# Designing a minibinder against a bacterial archease-domain protein

The binder covers a mixed surface on its target, a bacterial archease domain-containing protein. Along one helical stretch, leucines and phenylalanines are interspersed with acidic side chains, and neighbouring strands and loops add hydrophobic groups, charges and exposed backbone. The binder has 65 residues and lays two helices across this surface.

Target sequence: MEYQFFDDAFTADIGFKATGDTAEDMITAAANATMKVMVDNPEDIAGVVTKRIQLEASSLELALFDLLGELIFYKDAEELLLRVEHVTLSRQGDRVVLTADAVGEEINRQKHRLVVDVKAVTLHCFKVEETPHGCYATVVLDI

Starting binder: SRRRLSPAELRRLQKMYRRQVRRYRKLIEAAEENGEDAEEYRHSLKTYERGLRYIKRRLREHENQ

The predicted pose of the binder on its target:
């Protein structure tokens, strides 16, 4: 008799589905969902600092993956909580350029209700789909 | 969104994950030089390292097809 454990079964994760009428709306929703996992009151993040995050990828899926990784990295490297206010996409063939206009502030533990720390975006169940009726993403975060 | 990632997409993800590994290693080094706690950065680093192992496995699976 043998059994095998899988990383997913023993890793602390949280998943969400983000939707939007456009890809830009869906990306904004996914960015905001990622922040909501970390901060229970993300609407109270003041727009004191502005960041323009621009990235280039070979697909919408990889562009979203990279954006969420950048938001997590800013939180770690600069202790900066960012809300994405606007997303612009430019697509030509396999080239996707994503620009996210984000605002935020340094973590203030008396102001911001920090719930869990997000360690990374994972590849587990990571998916983006565009349909005639809208766009969605499935994301699993390591916490 | 495609259900199965191509070898080209996997190699791009590998590059993105390697970048994150480098960045978190630098955060850890800086924190240790300043006598600061690096534990959360180490957790993030381990997650990206697991992702690299997964990507390597997926690339091997494509080589066997």
């Amino acid at each position: 008799m043998e059994y095998q454990f899988f990383d997913d079964a023993f890793t602390a994760d949280i998943g969400f589905k983000a939707t939007g009428d456009t890809a830009e709306d869906m990306i904004t929703a996914a960015a905001n969902a990622t922040m909501k996992v970390m901060v229970d009151n993300p609407e109270d993040i003041a727009g004191v600092v502005t960041k323009r995050i621009q990235l280039e990828a070979s697909s919408l899926e990889l562009a979203l993956f990279d954006l969420l990784g950048e938001l997590i990295f800013y939180k770690d490297a600069e202790e900066l909580l960012l809300r994405v206010e606007h997303v612009t996409l430019s697509r030509q063939g396999d080239r996707v350029v994503l620009t996210a206009d984000a605002v935020g502030e340094e973590i203030n533990r008396q102001k911001h209700r920090l719930v869990v720390d997000v360690k990374a975006v994972t590849l587990h169940c990571f998916k983006v789909e565009e349909t005639p009726h809208g766009c969605y993403a499935t994301v699993v975060l390591d916490i | 969104s495609r259900r199965r990632l191509s070898p080209a997409e996997l190699r791009r993800l590998q590059k993105m994950y390697r970048r994150q590994v480098r960045r978190y290693r630098k955060l850890i080094e800086a924190a240790e030089e300043n006598g600061e706690d690096a534990e959360e950065y180490r957790h993030s680093l381990k997650t990206y390292e697991r992702g690299l192992r997964y990507i390597k496995r997926r690339l091997r699976e494509h080589e066997n097809q």

The structures and binding effects described here, however plausible, are computed and not measured. Each variant is made from, and compared with, the incumbent, meaning the best design so far. All changes are to the binder.

## 1. S1V, E9N and T47I

Problem: S1V, E9N and T47I are introduced together. What happens to predicted binding?

Solution: It falls sharply, and the starting design remains the incumbent. There, binder S1 grazes the target, E9 rests against target L62, and T47 touches target A120 and hydrogen-bonds to D142. Isoleucine cannot make that bond, but the variant has no reliable placement and none of the changes can be singled out.

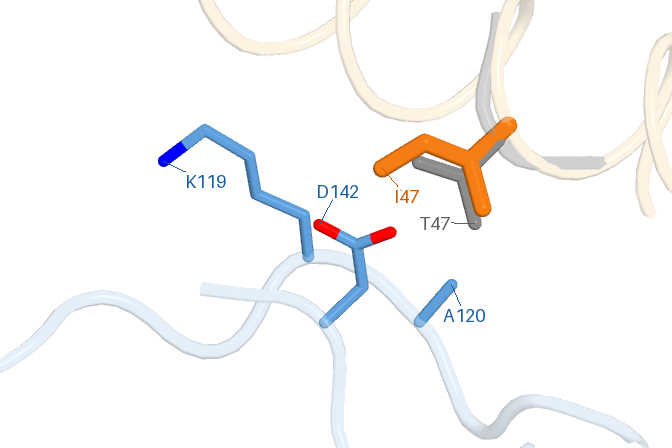
T47I near target K119, A120 and D142, with the old side chain gray, the new one orange and target residues blue. Here and below, any dashes link polar atoms that lie close in one sampled model; only those that persist from model to model count as bonds in the text.

## 2. R23G

Problem: In which direction does R23G push predicted binding?

Solution: Steeply downward, so the incumbent stays. On the binder's first helix, R23 forms a salt bridge with target E70 and lies against F73. Glycine offers neither interaction and tends to destabilize helices. Either effect might explain why this variant finds no dependable binding position.

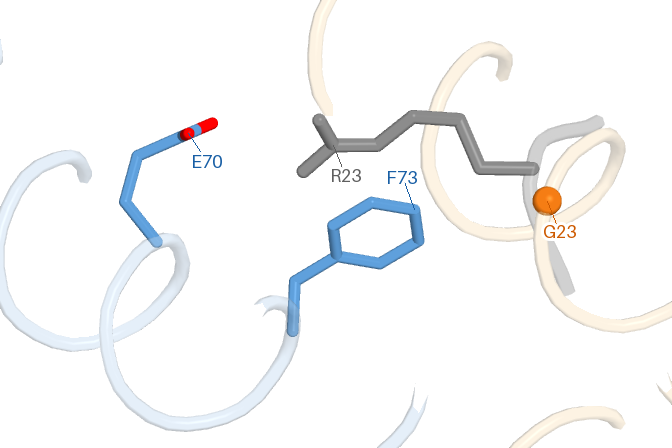
R23G near target E70 and F73.

## 3. Y24R

Problem: In the model, does Y24R tighten or loosen the complex?

Solution: It loosens it greatly and is dropped. Binder Y24, on the first helix, sets its ring against target F73 and D76 and hydrogen-bonds to D76. Arginine could in principle pair with that aspartate, yet the complex becomes uncertain, suggesting that positive charge cannot replace the tyrosine's fit.

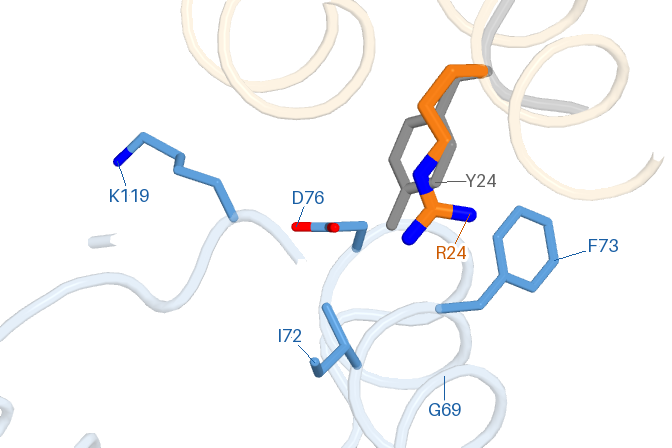
Y24R, laid onto the earlier design's pose, near target F73, D76 and K119.

## 4. R2Y

Problem: Does R2Y tend to improve or spoil predicted binding?

Solution: It improves it, and the variant becomes the incumbent. In the binder's N-terminal loop, R2 has no lasting partner, whereas tyrosine settles against target L123 and F126, probably covering exposed hydrophobic surface. Elsewhere, binder M16 reaches target F65, binder E40 meets target D117, and binder H43 hydrogen-bonds to target D142.

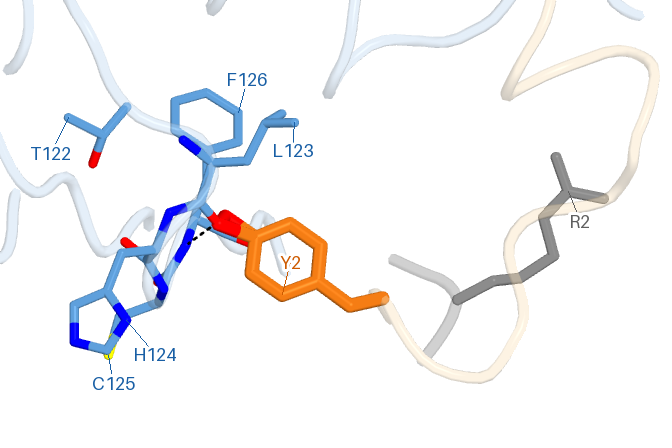
R2Y near target L123, H124 and F126, with the old binder laid onto the new pose.

## 5. S1Q

Problem: Suppose S1Q is swapped in. Is that an upgrade for predicted binding?

Solution: No, more of a wash, and the incumbent stays. The binder's first residue brushes target F126 as serine and C125 as glutamine, so it seems to contribute little either way. A new salt bridge from binder R3 to target E61 brings no net gain.

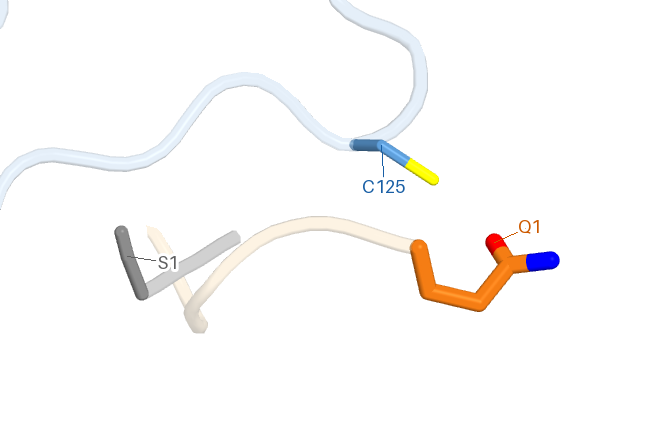
S1Q near target C125, with the old binder laid onto the new pose.

## 6. M16I

Problem: M16I is introduced. What happens to predicted binding?

Solution: It increases, and the change is kept. Both side chains reach from the binder's first helix to target F65 and D66, so the list of partners does not explain the gain. The stiffer, branched isoleucine may simply fit that space better.

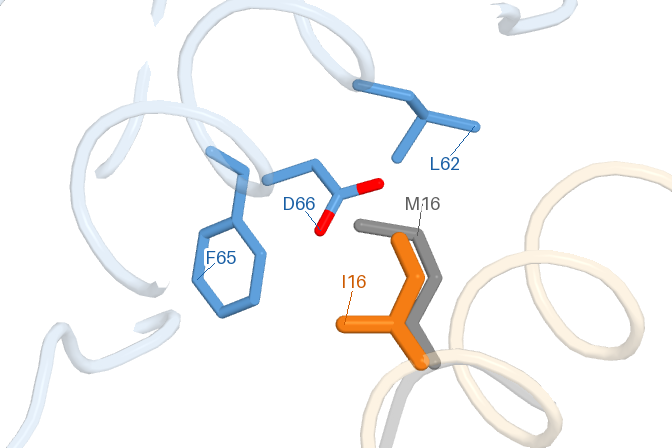
M16I near target L62, F65 and D66.

## 7. Y41N

Problem: In which direction does Y41N push predicted binding?

Solution: Upward, making this variant the incumbent. On the binder's second helix, Y41 leans on target D76 and hydrogen-bonds to its backbone, while asparagine only skims that residue. The contacts do not account for the improvement, but they suggest that the tyrosine's bond is dispensable.

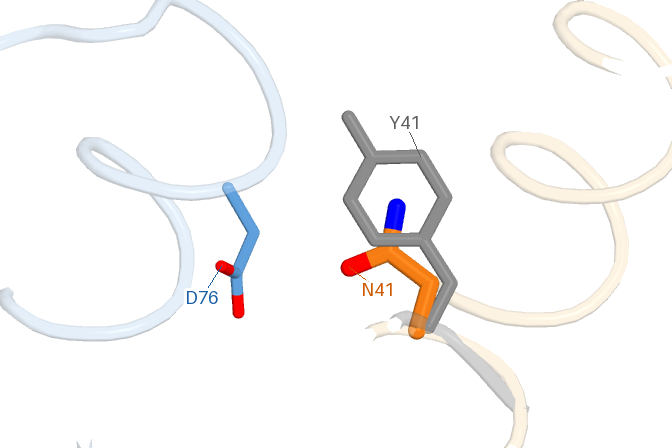
Y41N near target D76.

## 8. Y2R, Y24A and Y54A

Problem: In the model, do Y2R, Y24A and Y54A together tighten or loosen the complex?

Solution: They loosen it severely, and the incumbent stands. Binder Y2 covers target E61, L123 and F126, binder Y24 engages target F73 and D76, and binder Y54 lightly touches target L123. Without these rings, the binder cannot be placed with confidence. The loss fits the earlier results at positions 2 and 24, though each change's share is unknown.

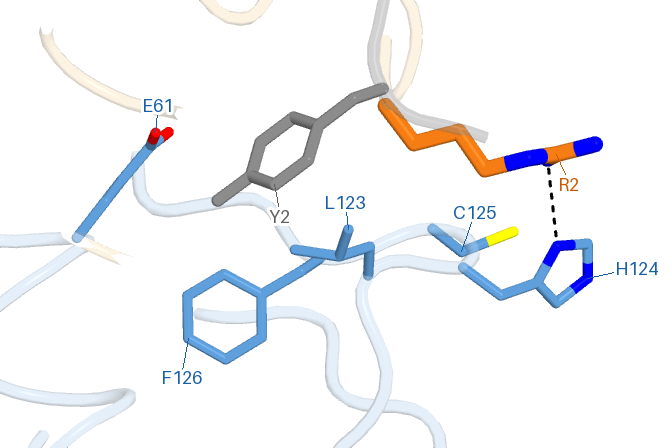
Y2R near target E61, L123 and F126.

## 9. L13A, Y24W and L27E

Problem: Do L13A, Y24W and L27E together tend to improve or spoil predicted binding?

Solution: They spoil it badly, leaving no trustworthy complex, and are discarded. Binder L13 nestles among target L62, F65 and L123, while binder Y24 and L27 share target F73 and D76. Alanine removes hydrophobic bulk, tryptophan lacks the tyrosine's hydroxyl, and glutamate brings negative charge toward D76. Any of these could contribute.

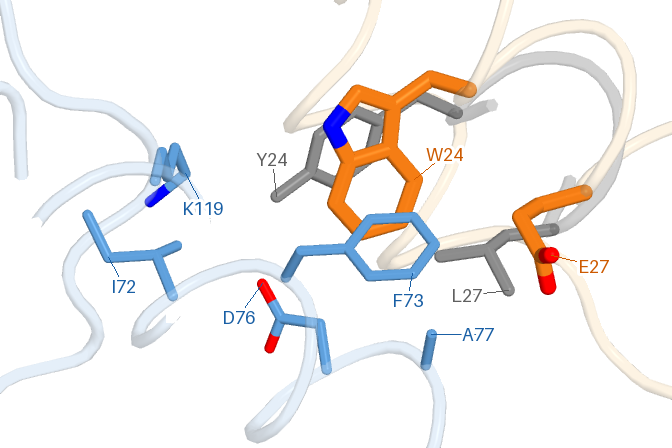
Y24W and L27E near target F73, D76 and A77.

## 10. R19E

Problem: Suppose R19E is swapped in. Is that an upgrade for predicted binding?

Solution: No, a large downgrade, so the incumbent stays. From the binder's first helix, R19 forms salt bridges with target D66 and E70, whereas glutamate holds no stable contact. Reversing the charge probably turns attraction to this acidic patch into repulsion.

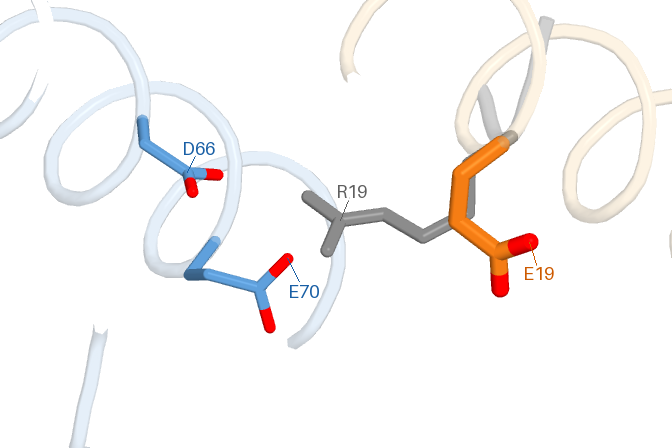
R19E near target D66 and E70.

## 11. L27A

Problem: L27A is introduced. What happens to predicted binding?

Solution: It drops heavily, and the change is not kept. Binder L27, late in the first helix, lies against target F73, D76 and A77, and with alanine the binder's position becomes uncertain. Alanine suits helices well, so lost hydrophobic contact is the likelier cause.

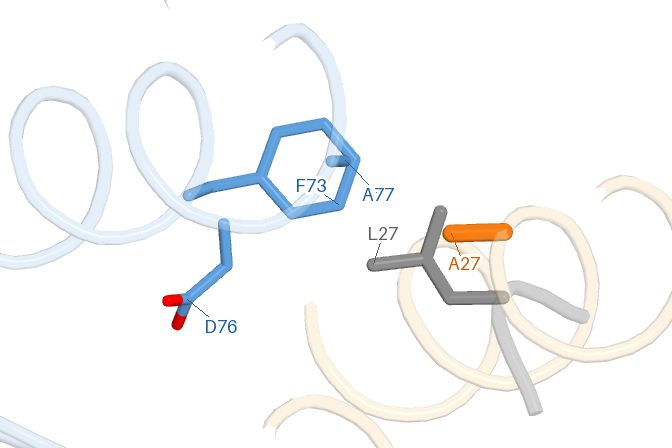
L27A near target F73, D76 and A77.

## 12. Y17F and R19K

Problem: In which direction do Y17F and R19K together push predicted binding?

Solution: Upward, and both enter the incumbent. Binder F17 keeps the tyrosine's contacts with target F65 and L123, and binder K19 keeps the salt bridges to target D66 and E70. Binder Q20 also gains a hydrogen bond to the backbone of target G69. Shedding a hydroxyl in hydrophobic surroundings may help, but neither change can be credited alone.

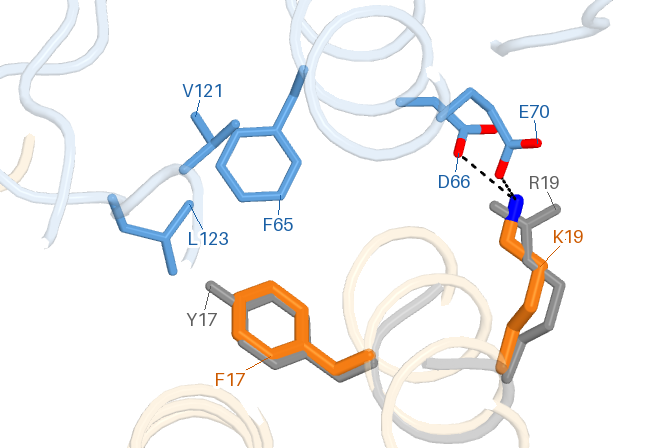
Y17F and R19K near target F65, D66, E70 and L123.

## 13. E40L

Problem: In the model, does E40L tighten or loosen the complex?

Solution: It loosens it considerably, and the incumbent holds. On the binder's second helix, E40 forms a salt bridge with target K119 while sitting near the like-charged D117. Leucine gives up K119 and presses against D117, perhaps a poor neighbour for a bulky nonpolar group. At target D142, binder H43 loses its hydrogen bond and binder R50 gains a salt bridge.

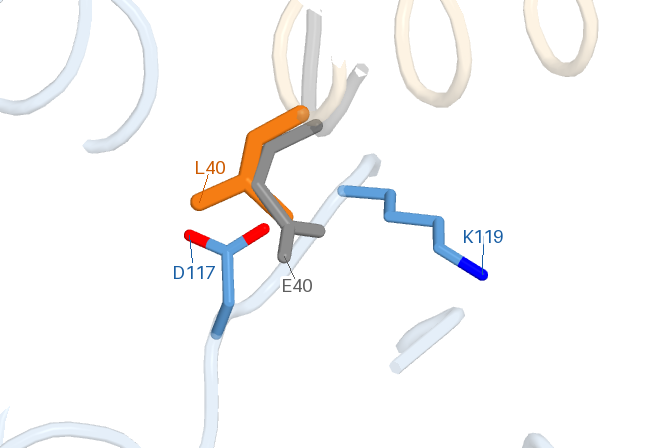
E40L near target D117 and K119.

## 14. L5Y, R23G and E40G

Problem: Do L5Y, R23G and E40G together tend to improve or spoil predicted binding?

Solution: They improve it, and all three pass into the incumbent. In the binder's N-terminal loop, L5 has no regular partner, while Y5 grazes target E61, L123 and F126. G23 and G40 give up the salt bridges to target E70 and K119, and G40 also removes the like charge beside D117. Binder L13 loses target F65, and binder Q20 loses its backbone bond to target G69.

The contacts do not readily explain the gain, and no change is isolated. R23G alone is very damaging in the starting design, so its effect appears to depend on the surrounding sequence. Because E40G also removes a salt bridge, the trouble with E40L may lie more with the leucine than with the missing charge.

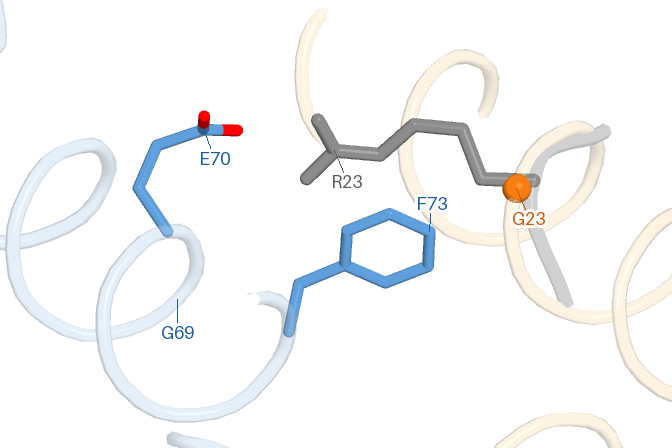
R23G near target G69, E70 and F73.

## 15. L27K, S44E and T47I

Problem: Suppose L27K, S44E and T47I are swapped in together. Is that an upgrade for predicted binding?

Solution: No, a severe downgrade with no credible docking, and the incumbent stays. Lysine puts a charge where binder L27 covers target F73 and A77. On the second helix, binder S44 hydrogen-bonds to the backbone of target K119, and binder T47 to target D142. Glutamate and isoleucine lack the hydroxyls for these bonds, although the damage cannot be apportioned.

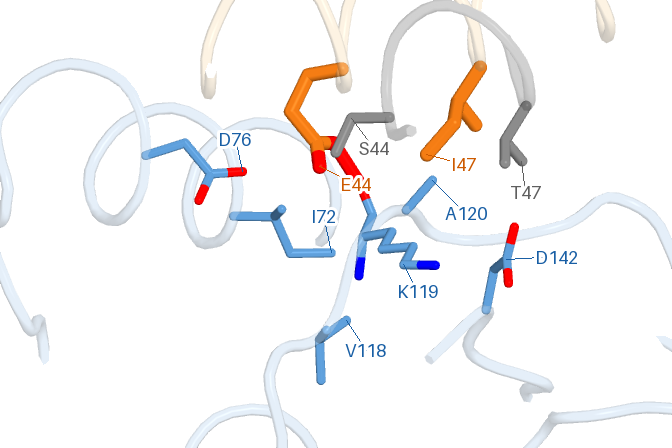
S44E and T47I near target K119, A120 and D142.

## 16. Q20F and N41F

Problem: Q20F and N41F are introduced together. What happens to predicted binding?

Solution: It stays about level, as does the choice of incumbent. Binder Q20, on the first helix, only brushes target G69, E70 and F73, and phenylalanine meets them more fully. Binder F41 likewise firms up the contact with target D76. More contact evidently need not mean a better design.

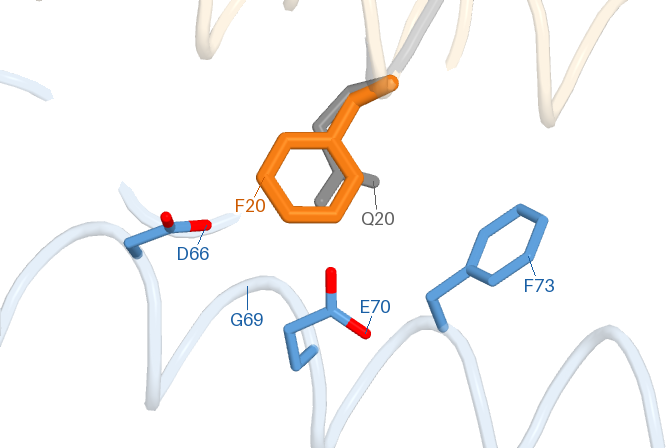
Q20F near target G69, E70 and F73.

## 17. Q20K

Problem: In which direction does Q20K push predicted binding?

Solution: Hardly anywhere, so the incumbent remains. Unlike the loosely touching glutamine, binder K20 lies along target G69 and F73 and forms a salt bridge with E70. However, binder K19 loses its bridge to target D66, so the gain and loss may cancel.

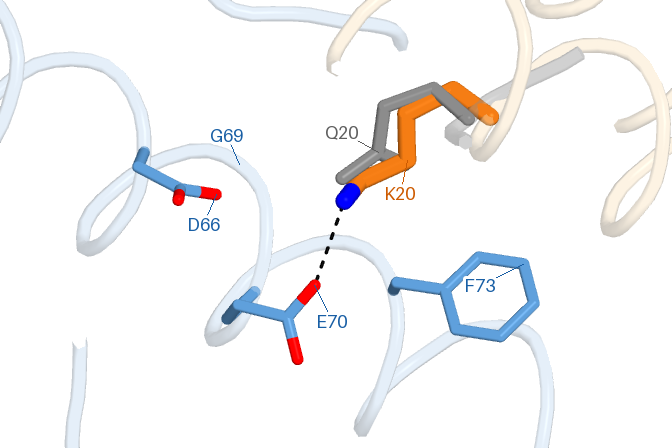
Q20K near target D66, G69, E70 and F73.

## 18. Q20F

Problem: In the model, does Q20F alone tighten or loosen the complex?

Solution: Neither, to any real extent, and it is not adopted. Binder F20 again makes fuller contact than glutamine with target G69, E70 and F73. Polar, charged and aromatic residues all fare similarly here, which suggests a permissive position.

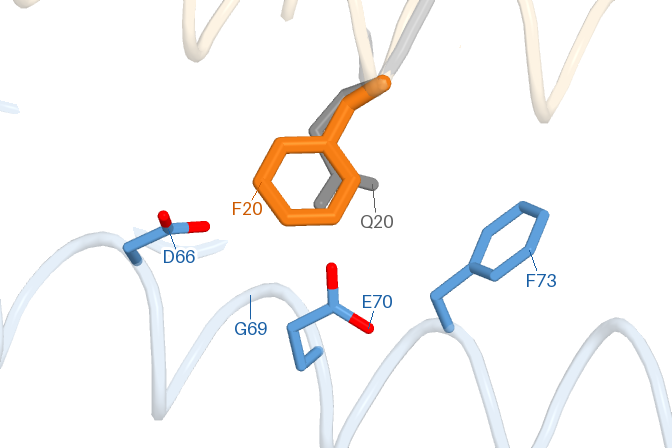
Q20F near target D66, G69, E70 and F73.

## 19. R12T and Q20F

Problem: Do R12T and Q20F together tend to improve or spoil predicted binding?

Solution: They seem to do neither, and the incumbent stays. On the first helix, binder T12 preserves the arginine's hydrogen bond to target S58 and its contact with L62, and also touches A57. Binder F20 sits as before. Position 12 apparently does not need a positive charge.

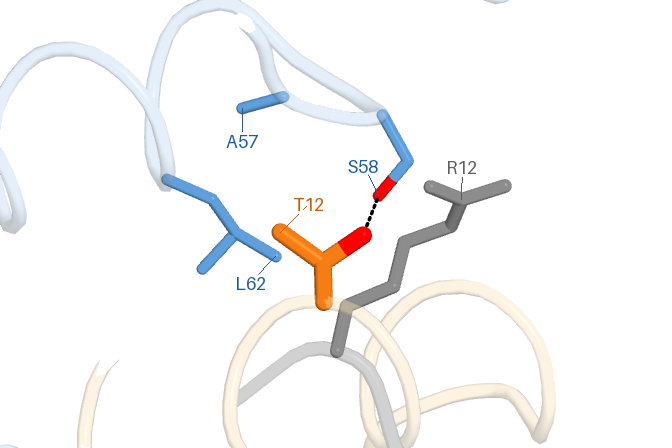
R12T near target A57, S58 and L62.

## The resulting design

The best design overall is variant 14, which carries R2Y, L5Y, M16I, Y17F, R19K, R23G, E40G and Y41N. It is predicted to bind far better than the starting design, with a confidently modelled interface.

Final binder: SYRRYSPAELRRLQKIFRKQVRGYRKLIEAAEENGEDAEGNRHSLKTYERGLRYIKRRLREHENQ

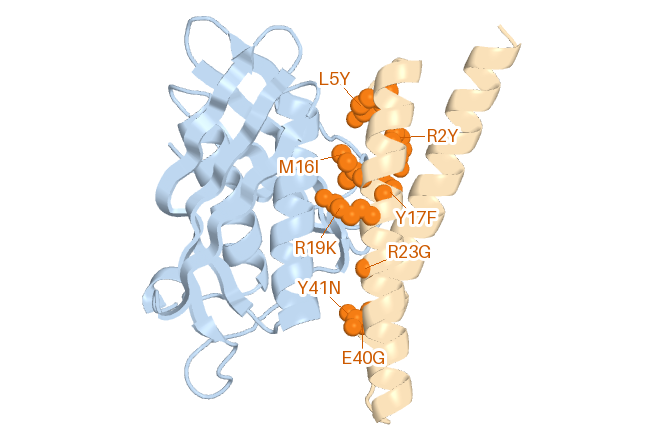
The whole final complex, with the target pale blue, the binder pale orange and side chains that differ from the start as orange spheres.

## What the predictions favor against this target

The predictions favor hydrophobic coverage of two target patches. Around target L62, F65 and L123, the binder presents L13, I16 and F17, supported by Y54 and an aromatic Y2 in its N-terminal loop. At target F73, D76 and A77, it presents Y24, which combines a ring with a hydrogen bond, and the bulky, nonpolar L27. Every variant that replaces either of these last two residues fares much worse, with Y24R and L27A each enough alone.

Between the patches, target D66 and E70 favor a positive side chain at binder position 19. On the second helix, the best design keeps hydrogen bonds from S44 to the backbone of target K119 and from H43 and T47 to target D142, although none of these residues is tested alone. Binder position 20 tolerates varied chemistry, position 12 accepts arginine or threonine, and position 41 does not need a ring.

The predictions argue against an acid at binder position 19, arginine at 24, alanine at 27 and leucine at 40. Glycine at 23 calls for caution, since it is tolerated only alongside other changes. Extra contacts at positions 20 and 41 bring no predicted benefit in themselves.